# Mutating a minibinder against a Hymenobacter STAS/SEC14 domain-containing protein

Target sequence: MIFTRKSLYLQYHEPLKLLRWQWQGPLSQARFEEAFQELLFITLHYDVQRWMADTRGLPPLGPQEQAWLSEEWLPEFGLNTAVHHLALILPDSLHNQLILETALHEAHQYDCGLIQFFNCAPAALDWLTRSPDEAELLERQWQLSVGARKQVA

Starting binder sequence: MSDEEIEEKLEEILKIAKEILKKFTSKAARKNKKKVEKLLEMLKNGEDLEKVVLQAAIFLYNLKRVVRDDPEAYKIVEKLLEIALSFR

Here is the predicted structure of the unmutated complex.
């Protein structure tokens, strides 16, 4: 199932309880908080167990986003969700990479399970899924759906 | 359902959740007591209803975990969550 919520493209694969997301559009503190609260809700609502964060399209995070993520959002995510595998596709910038690495270092104290970094979606999917065929299917569905939504006349 | 009807029902849901929390003393329960007060304040101050509903649903999911070992409280919280989800 592929859908949009606020500043996010999302894919949910029920057989693995796998949630993939990617940022779309401009950043503000309000948009960031709104999107991440929606992610937390979706993760709880679907009992998501495998998370694929595609942060390549994430605009530069400011100090307010970093503080809120670390102090408010991450404790809720780590303590209250069933996520046990978190794949993070590295952001485009060193700035965002350092912010996210700091947050994920803190996530280890909340028993979030296994956290791995990747340079591309196929590698993340190979790690998250049960077979190469399942990984290819999910990536193909994503590209056909998200690619179609990004096409503008 | 009108926004006014949703606000009234959501306020009722949050007050019931607040009453349930009085029976619990864990760190998680104390954090959720603060959260329900913040949500009631947000609702009273006329904050964006979609935002308050979203955060209330998250709060109710967390509350379900806080009360998981009390079957009567758990059933009540499940009902509150079902109602709150219907507002989305």
């Amino acid at each position: 199932m592929i859908f949009t919520r606020k500043s996010l493209y999302l894919q949910y694969h029920e057989p693995l309880k796998l949630l993939r997301w990617q940022w779309q559009g401009p950043l503000s503190q309000a948009r960031f908080e709104e999107a991440f609260q929606e992610l937390l809700f979706i993760t709880l609502h679907y009992d998501v167990q495998r998370w694929m964060a595609d942060t390549r399209g994430l605009p530069p995070l400011g100090p307010q986003e970093q503080a809120w993520l670390s102090e408010e959002w991450l404790p809720e995510f780590g303590l209250n969700t069933a996520v046990h595998h978190l794949a993070l596709i590295l952001p485009d910038s060193l700035h965002n990479q350092l912010i996210l690495e700091t947050a994920l270092h803190e996530a280890h104290q909340y028993d979030c399970g296994l956290i791995q970094f990747f340079n591309c979606a196929p590698a993340a999917l190979d790690w998250l899924t049960r077979s190469p065929d399942e990984a290819e299917l999910l990536e193909r569905q994503w590209q056909l759906s998200v690619g179609a939504r990004k096409q503008v006349a | 359902m009108s926004d006014e009807e949703i606000e009234e029902k959501l306020e009722e849901i949050l007050k019931i959740a607040k009453e349930i929390l009085k029976k619990f003393t864990s760190k998680a329960a104390r954090k959720n007591k603060k959260k329900v007060e913040k949500l009631l304040e947000m609702l009273k101050n006329g904050e964006d209803l979609e935002k308050v509903v979203l955060q209330a649903a998250i709060f109710l999911y967390n509350l379900k975990r806080v009360v998981r070992d009390d079957p009567e409280a758990y059933k009540i919280v499940e009902k509150l969550l079902e109602i709150a989800l219907s507002f989305r």

All structures and outcomes here are computed predictions, not experimental measurements.

1. What does K31R/L54V do to the starting binder? Prediction: The modelled interface is essentially unchanged, so the starting design remains the parent. In binder helix 3, Leu54 rests against the target's Gln37, Glu38 and Phe41, while the smaller valine reaches only Gln37. In helix 2, Arg31 trades lysine's salt bridge with target Glu76 for contact with Leu79. The contacts do not explain why these losses are tolerated.

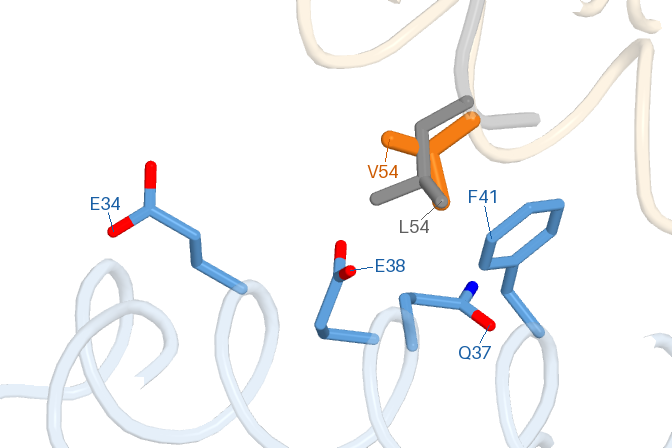
L54V near target Gln37, Glu38 and Phe41, with the old side chain gray, the new one orange and target residues blue. These views use one predicted model apiece and draw its polar contacts as dashes; the text goes by what most predictions agree on, which may be fewer bonds.

2. How does K51R/N62I, in helix 3, fare? Prediction: The modelled interface improves, and this candidate becomes the parent. Binder Ile62 gives up asparagine's hydrogen bond to target Glu76 but still lies against Asn80, and binder Lys31 loses its salt bridge. Position 51 makes no lasting contact either way, so a nonpolar side chain at 62 is the likelier, though unisolated, cause.

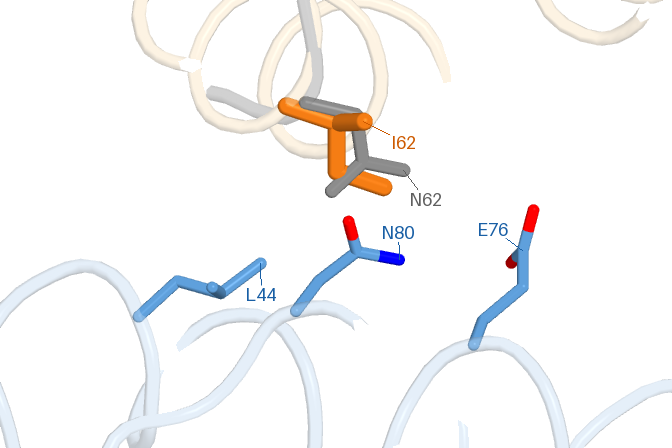
N62I beside target Leu44, Glu76 and Asn80.

3. What follows from I58L/R65H, also in helix 3? Prediction: The modelled interface deteriorates sharply, and the parent stays. Binder Ile58 sits against target Gln37, Leu40 and Phe41, and leucine loses Gln37. Binder His65 only grazes target Asn80, whereas arginine hydrogen-bonds to the Leu79 backbone. Either loss could be responsible.

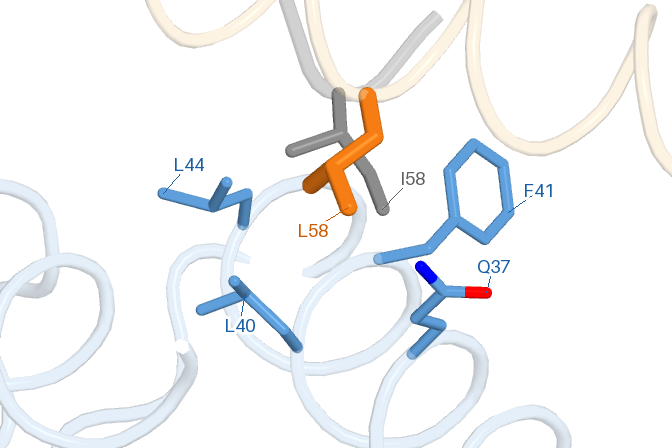
I58L with target Gln37, Leu40 and Phe41.

4. What is the effect of L54Y/L85T? Prediction: There is a large deterioration in the modelled interface, and neither mutation is kept. Binder Leu54 and Leu85, the latter in helix 4, both touch target Phe41 in the parent. The candidate cannot be placed reliably, so crowding by tyrosine or lost nonpolar cover from threonine is only conjecture.

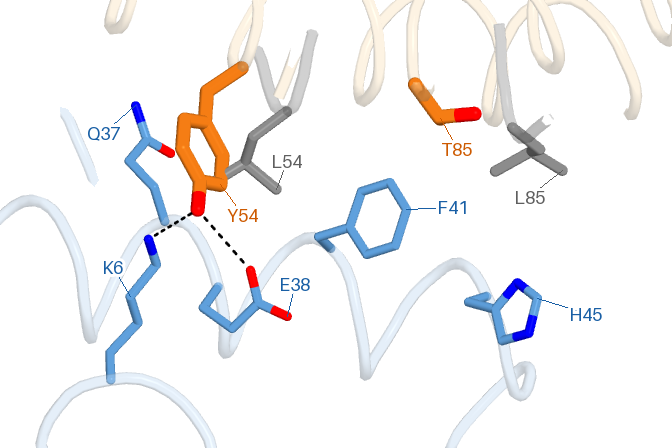
L54Y/L85T near target Gln37, Glu38 and Phe41.

5. How does I58L/I62V compare with the parent? Prediction: The modelled interface deteriorates greatly, so the parent stands. Binder Leu58 keeps all of isoleucine's partners here, and Val62 still meets target Asn80. The contacts leave the result unexplained, although leucine's different branching and valine's smaller size may loosen the fit.

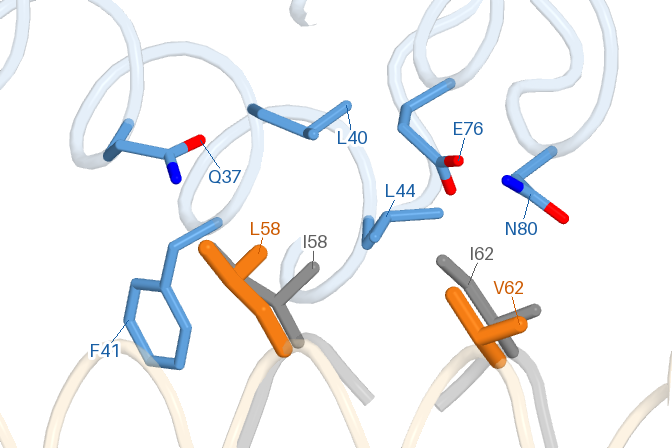
I58L/I62V among target Gln37, Leu40, Phe41 and Asn80.

6. What happens with K31R/Y61E? Prediction: The modelled interface improves, and both mutations pass into the new parent. In helix 3, Glu61 preserves tyrosine's packing against target Phe41, Leu44 and His45, and its hydrogen bond to His45. Binder Ile62 and Arg65 now reach target Leu44, with Arg65 hydrogen-bonding to its backbone, though binder Arg88 leaves Phe41. Arg31 only brushes target Leu79, so the slimmer glutamate may be what lets the helix settle closer.

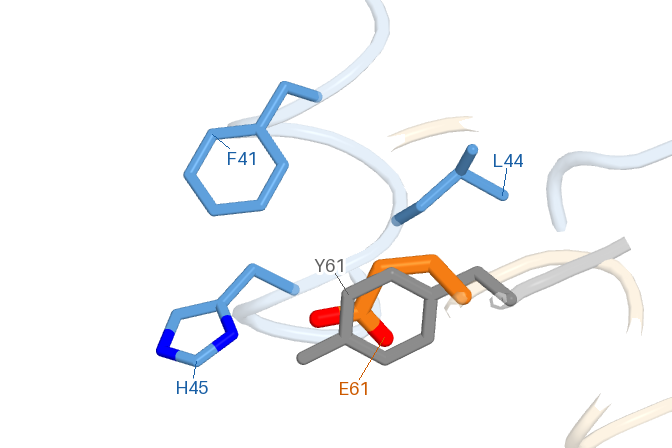
Y61E against target Phe41, Leu44 and His45.

7. Where does Q55N/L85Q lead? Prediction: The modelled interface holds about level, and the parent is retained. In helix 3, Asn55 turns a glancing contact with target Gln37 into a hydrogen bond. Binder Gln85 lies against target Phe41 as leucine does, suggesting that this position can accept a polar group on a long enough side chain.

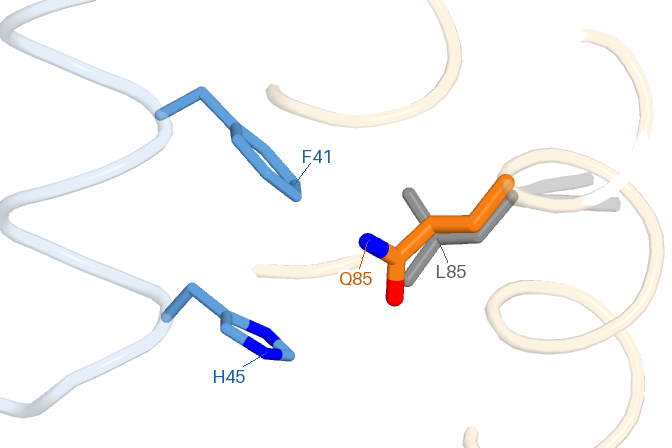
L85Q near target Phe41 and His45.

8. What does I58M/I62N do? Prediction: The modelled interface deteriorates severely, and the candidate is dropped. Binder Met58 has the same partners as isoleucine, but Asn62 loses target Leu44. Binder Glu61 and Arg65 also stop packing against Leu44, and Glu61 leaves Phe41. A polar residue at 62 may suit this nonpolar patch poorly, though methionine could share the blame.

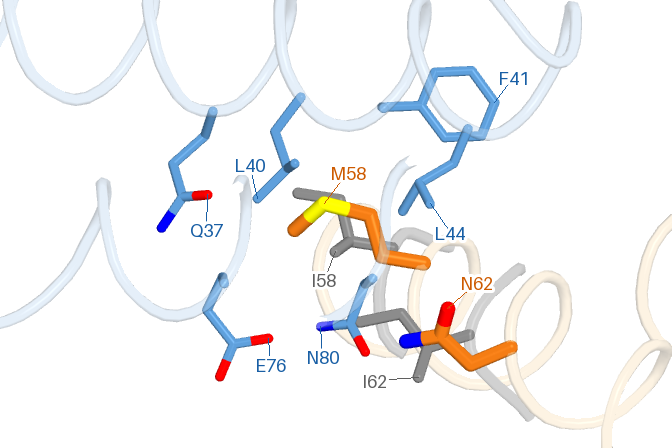
I58M/I62N with target Leu40, Phe41, Leu44 and Asn80.

9. How does I58V/R65Y turn out? Prediction: The modelled interface deteriorates, and the parent carries on. The shorter Val58 misses target Gln37. Binder Arg65 grips target Leu44 and forms a salt bridge with Asp47, whereas uncharged tyrosine finds no stable partner. The salt bridge from binder Glu50 to target Lys6 also disappears, so several losses may add up.

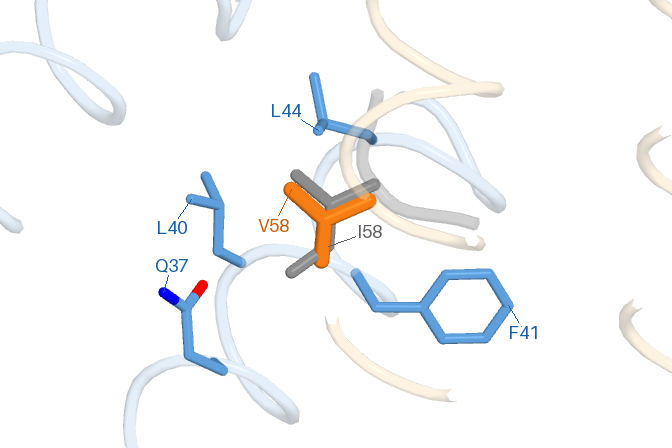
I58V near target Gln37, Leu40 and Phe41.

10. What comes of E50D/I58F, in helix 3? Prediction: A steep deterioration of the modelled interface leaves the parent in place. Binder Asp50, one carbon shorter than glutamate, no longer pairs with target Lys6. Binder Phe58 loses target Gln37 but adds Leu44, Glu76 and Asn80. Touching more residues need not mean fitting better, and the ring may be too bulky here.

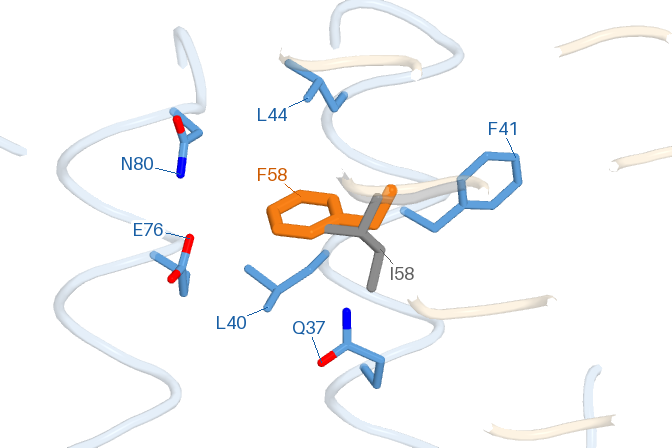
I58F among target Leu40, Phe41, Leu44, Glu76 and Asn80.

11. What is the result of I58L/I62N? Prediction: The modelled interface deteriorates markedly, and both mutations are discarded. Binder Leu58 retains its partners, but Asn62 only skims target Leu44, Glu76 and Asn80. Binder Leu54 loses target Phe41, and Arg65 loses Asp47. Every Leu58 candidate fares badly, though always with a second mutation, so asparagine cannot be singled out.

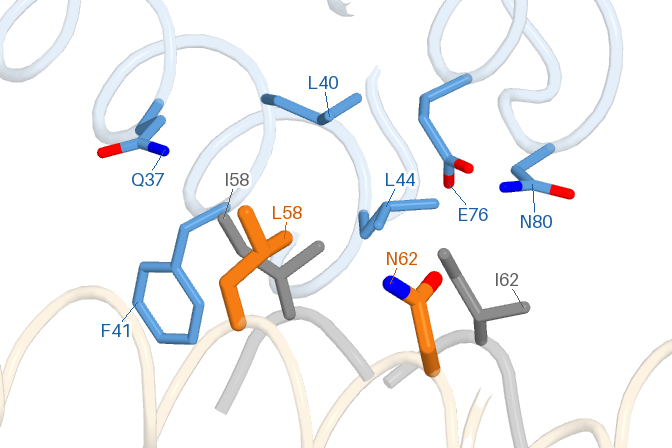
I58L/I62N near target Leu40, Phe41, Leu44 and Asn80.

12. How does the binder respond to L54V/I62M? Prediction: The modelled interface deteriorates a great deal, and the parent is kept. Binder Val54 again reaches only target Gln37, while Met62 adds Glu76 to its contacts with Leu44 and Asn80. Valine is tolerated in candidate 1, which casts suspicion on the longer, more flexible methionine, although that comparison involves a different parent.

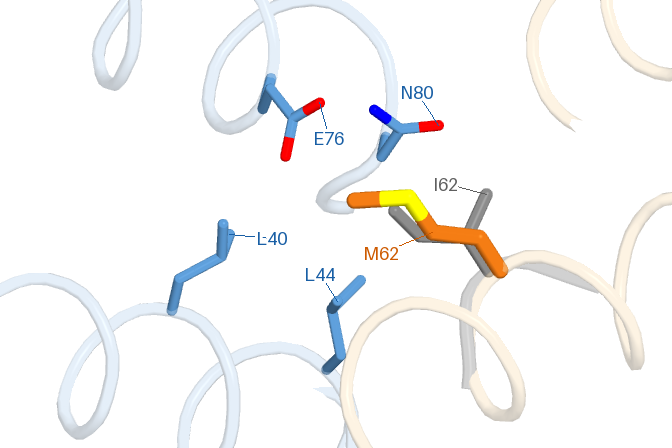
I62M beside target Leu44, Glu76 and Asn80.

13. What does I58D/E61S bring? Prediction: The modelled interface deteriorates heavily, so the parent remains. No dependable binding arrangement emerges from which to read contacts. Binder Asp58 would put a charge against target Leu40 and Phe41, which is probably costly, and Ser61 may be too short to span Phe41, Leu44 and His45.

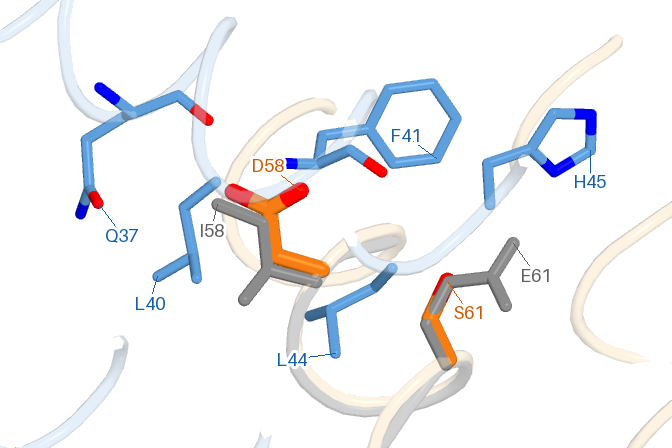
I58D/E61S laid onto the parent's pose, near target Leu40, Phe41, Leu44 and His45.

14. How does A57G/E61R, in helix 3, perform? Prediction: The deterioration in the modelled interface is large, and nothing is carried forward. Binder Gly57 lacks the methyl group that alanine sets against target Phe41, and glycine tends to destabilize helices. Binder Arg61 keeps a hydrogen bond to target His45 but no longer packs against it or Phe41, and Arg65 releases Leu44. The hydrogen bond alone appears insufficient.

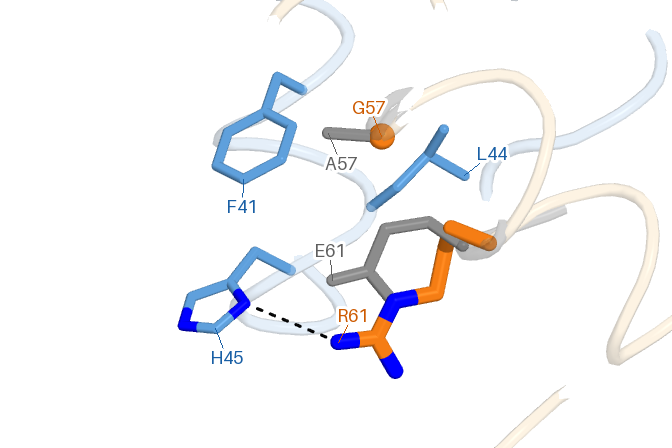
E61R/A57G near target Phe41, Leu44 and His45.

15. What is the outcome of E50F/R88Y? Prediction: The modelled interface stays much the same, as does the parent. Binder Phe50 gives up the salt bridge to target Lys6 and rests on Glu34, removing a clash of like charges. At the binder's C-terminal tail, Tyr88 exchanges a salt bridge with target Glu38 for contact with Phe41. New packing may offset the lost charge pairs.

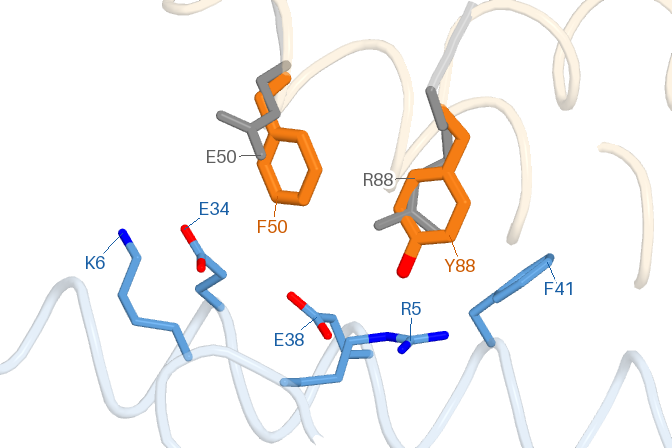
R88Y/E50F with target Lys6, Glu34, Glu38 and Phe41.

16. What happens with L54R/E61M? Prediction: The modelled interface deteriorates sharply, and the parent is unchanged. Binder Arg54 gains a salt bridge with target Glu38 but leaves Phe41. Binder Met61 packs as glutamate does but forms no hydrogen bond to target His45, and Arg65 again lets go of Leu44. The new charge pair seems unable to repay these losses.

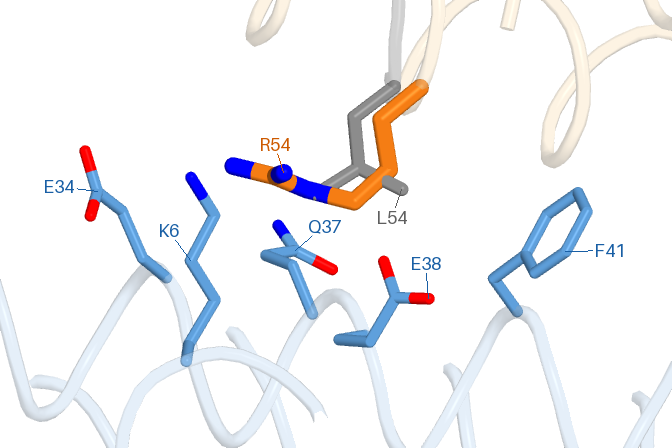
L54R near target Gln37, Glu38 and Phe41.

The best design overall is candidate 6, carrying K31R/K51R/Y61E/N62I. Its modelled interface is greatly improved over the start and is predicted with confidence.

Final binder sequence: MSDEEIEEKLEEILKIAKEILKKFTSKAARRNKKKVEKLLEMLKNGEDLERVVLQAAIFLEILKRVVRDDPEAYKIVEKLLEIALSFR

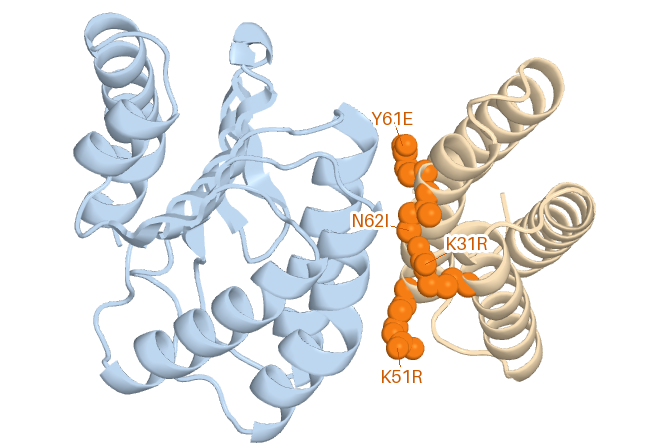
The whole final complex, with the target pale blue, the binder pale orange and side chains that differ from the start as orange spheres.

For this target, the predictions favor a binder whose helix 3 fits closely over the target's Leu40, Phe41 and Leu44. They favor leucine at binder position 54, alanine at 57 and compact, branched isoleucines at 58 and 62. Position 61 does best with glutamate, which both packs and hydrogen-bonds to target His45, and position 65 with arginine, which reaches the target's Leu44 backbone and Asp47. Binder positions 50, 85 and 88 appear more forgiving, accepting phenylalanine, glutamine and tyrosine without a net gain.

The predictions argue against replacing either isoleucine, even with a similar side chain, and against bulky or charged residues at 54 and 58, glycine at 57, or loosening the hold on target Leu44. Because every candidate pairs two mutations, these preferences for individual positions remain inferences.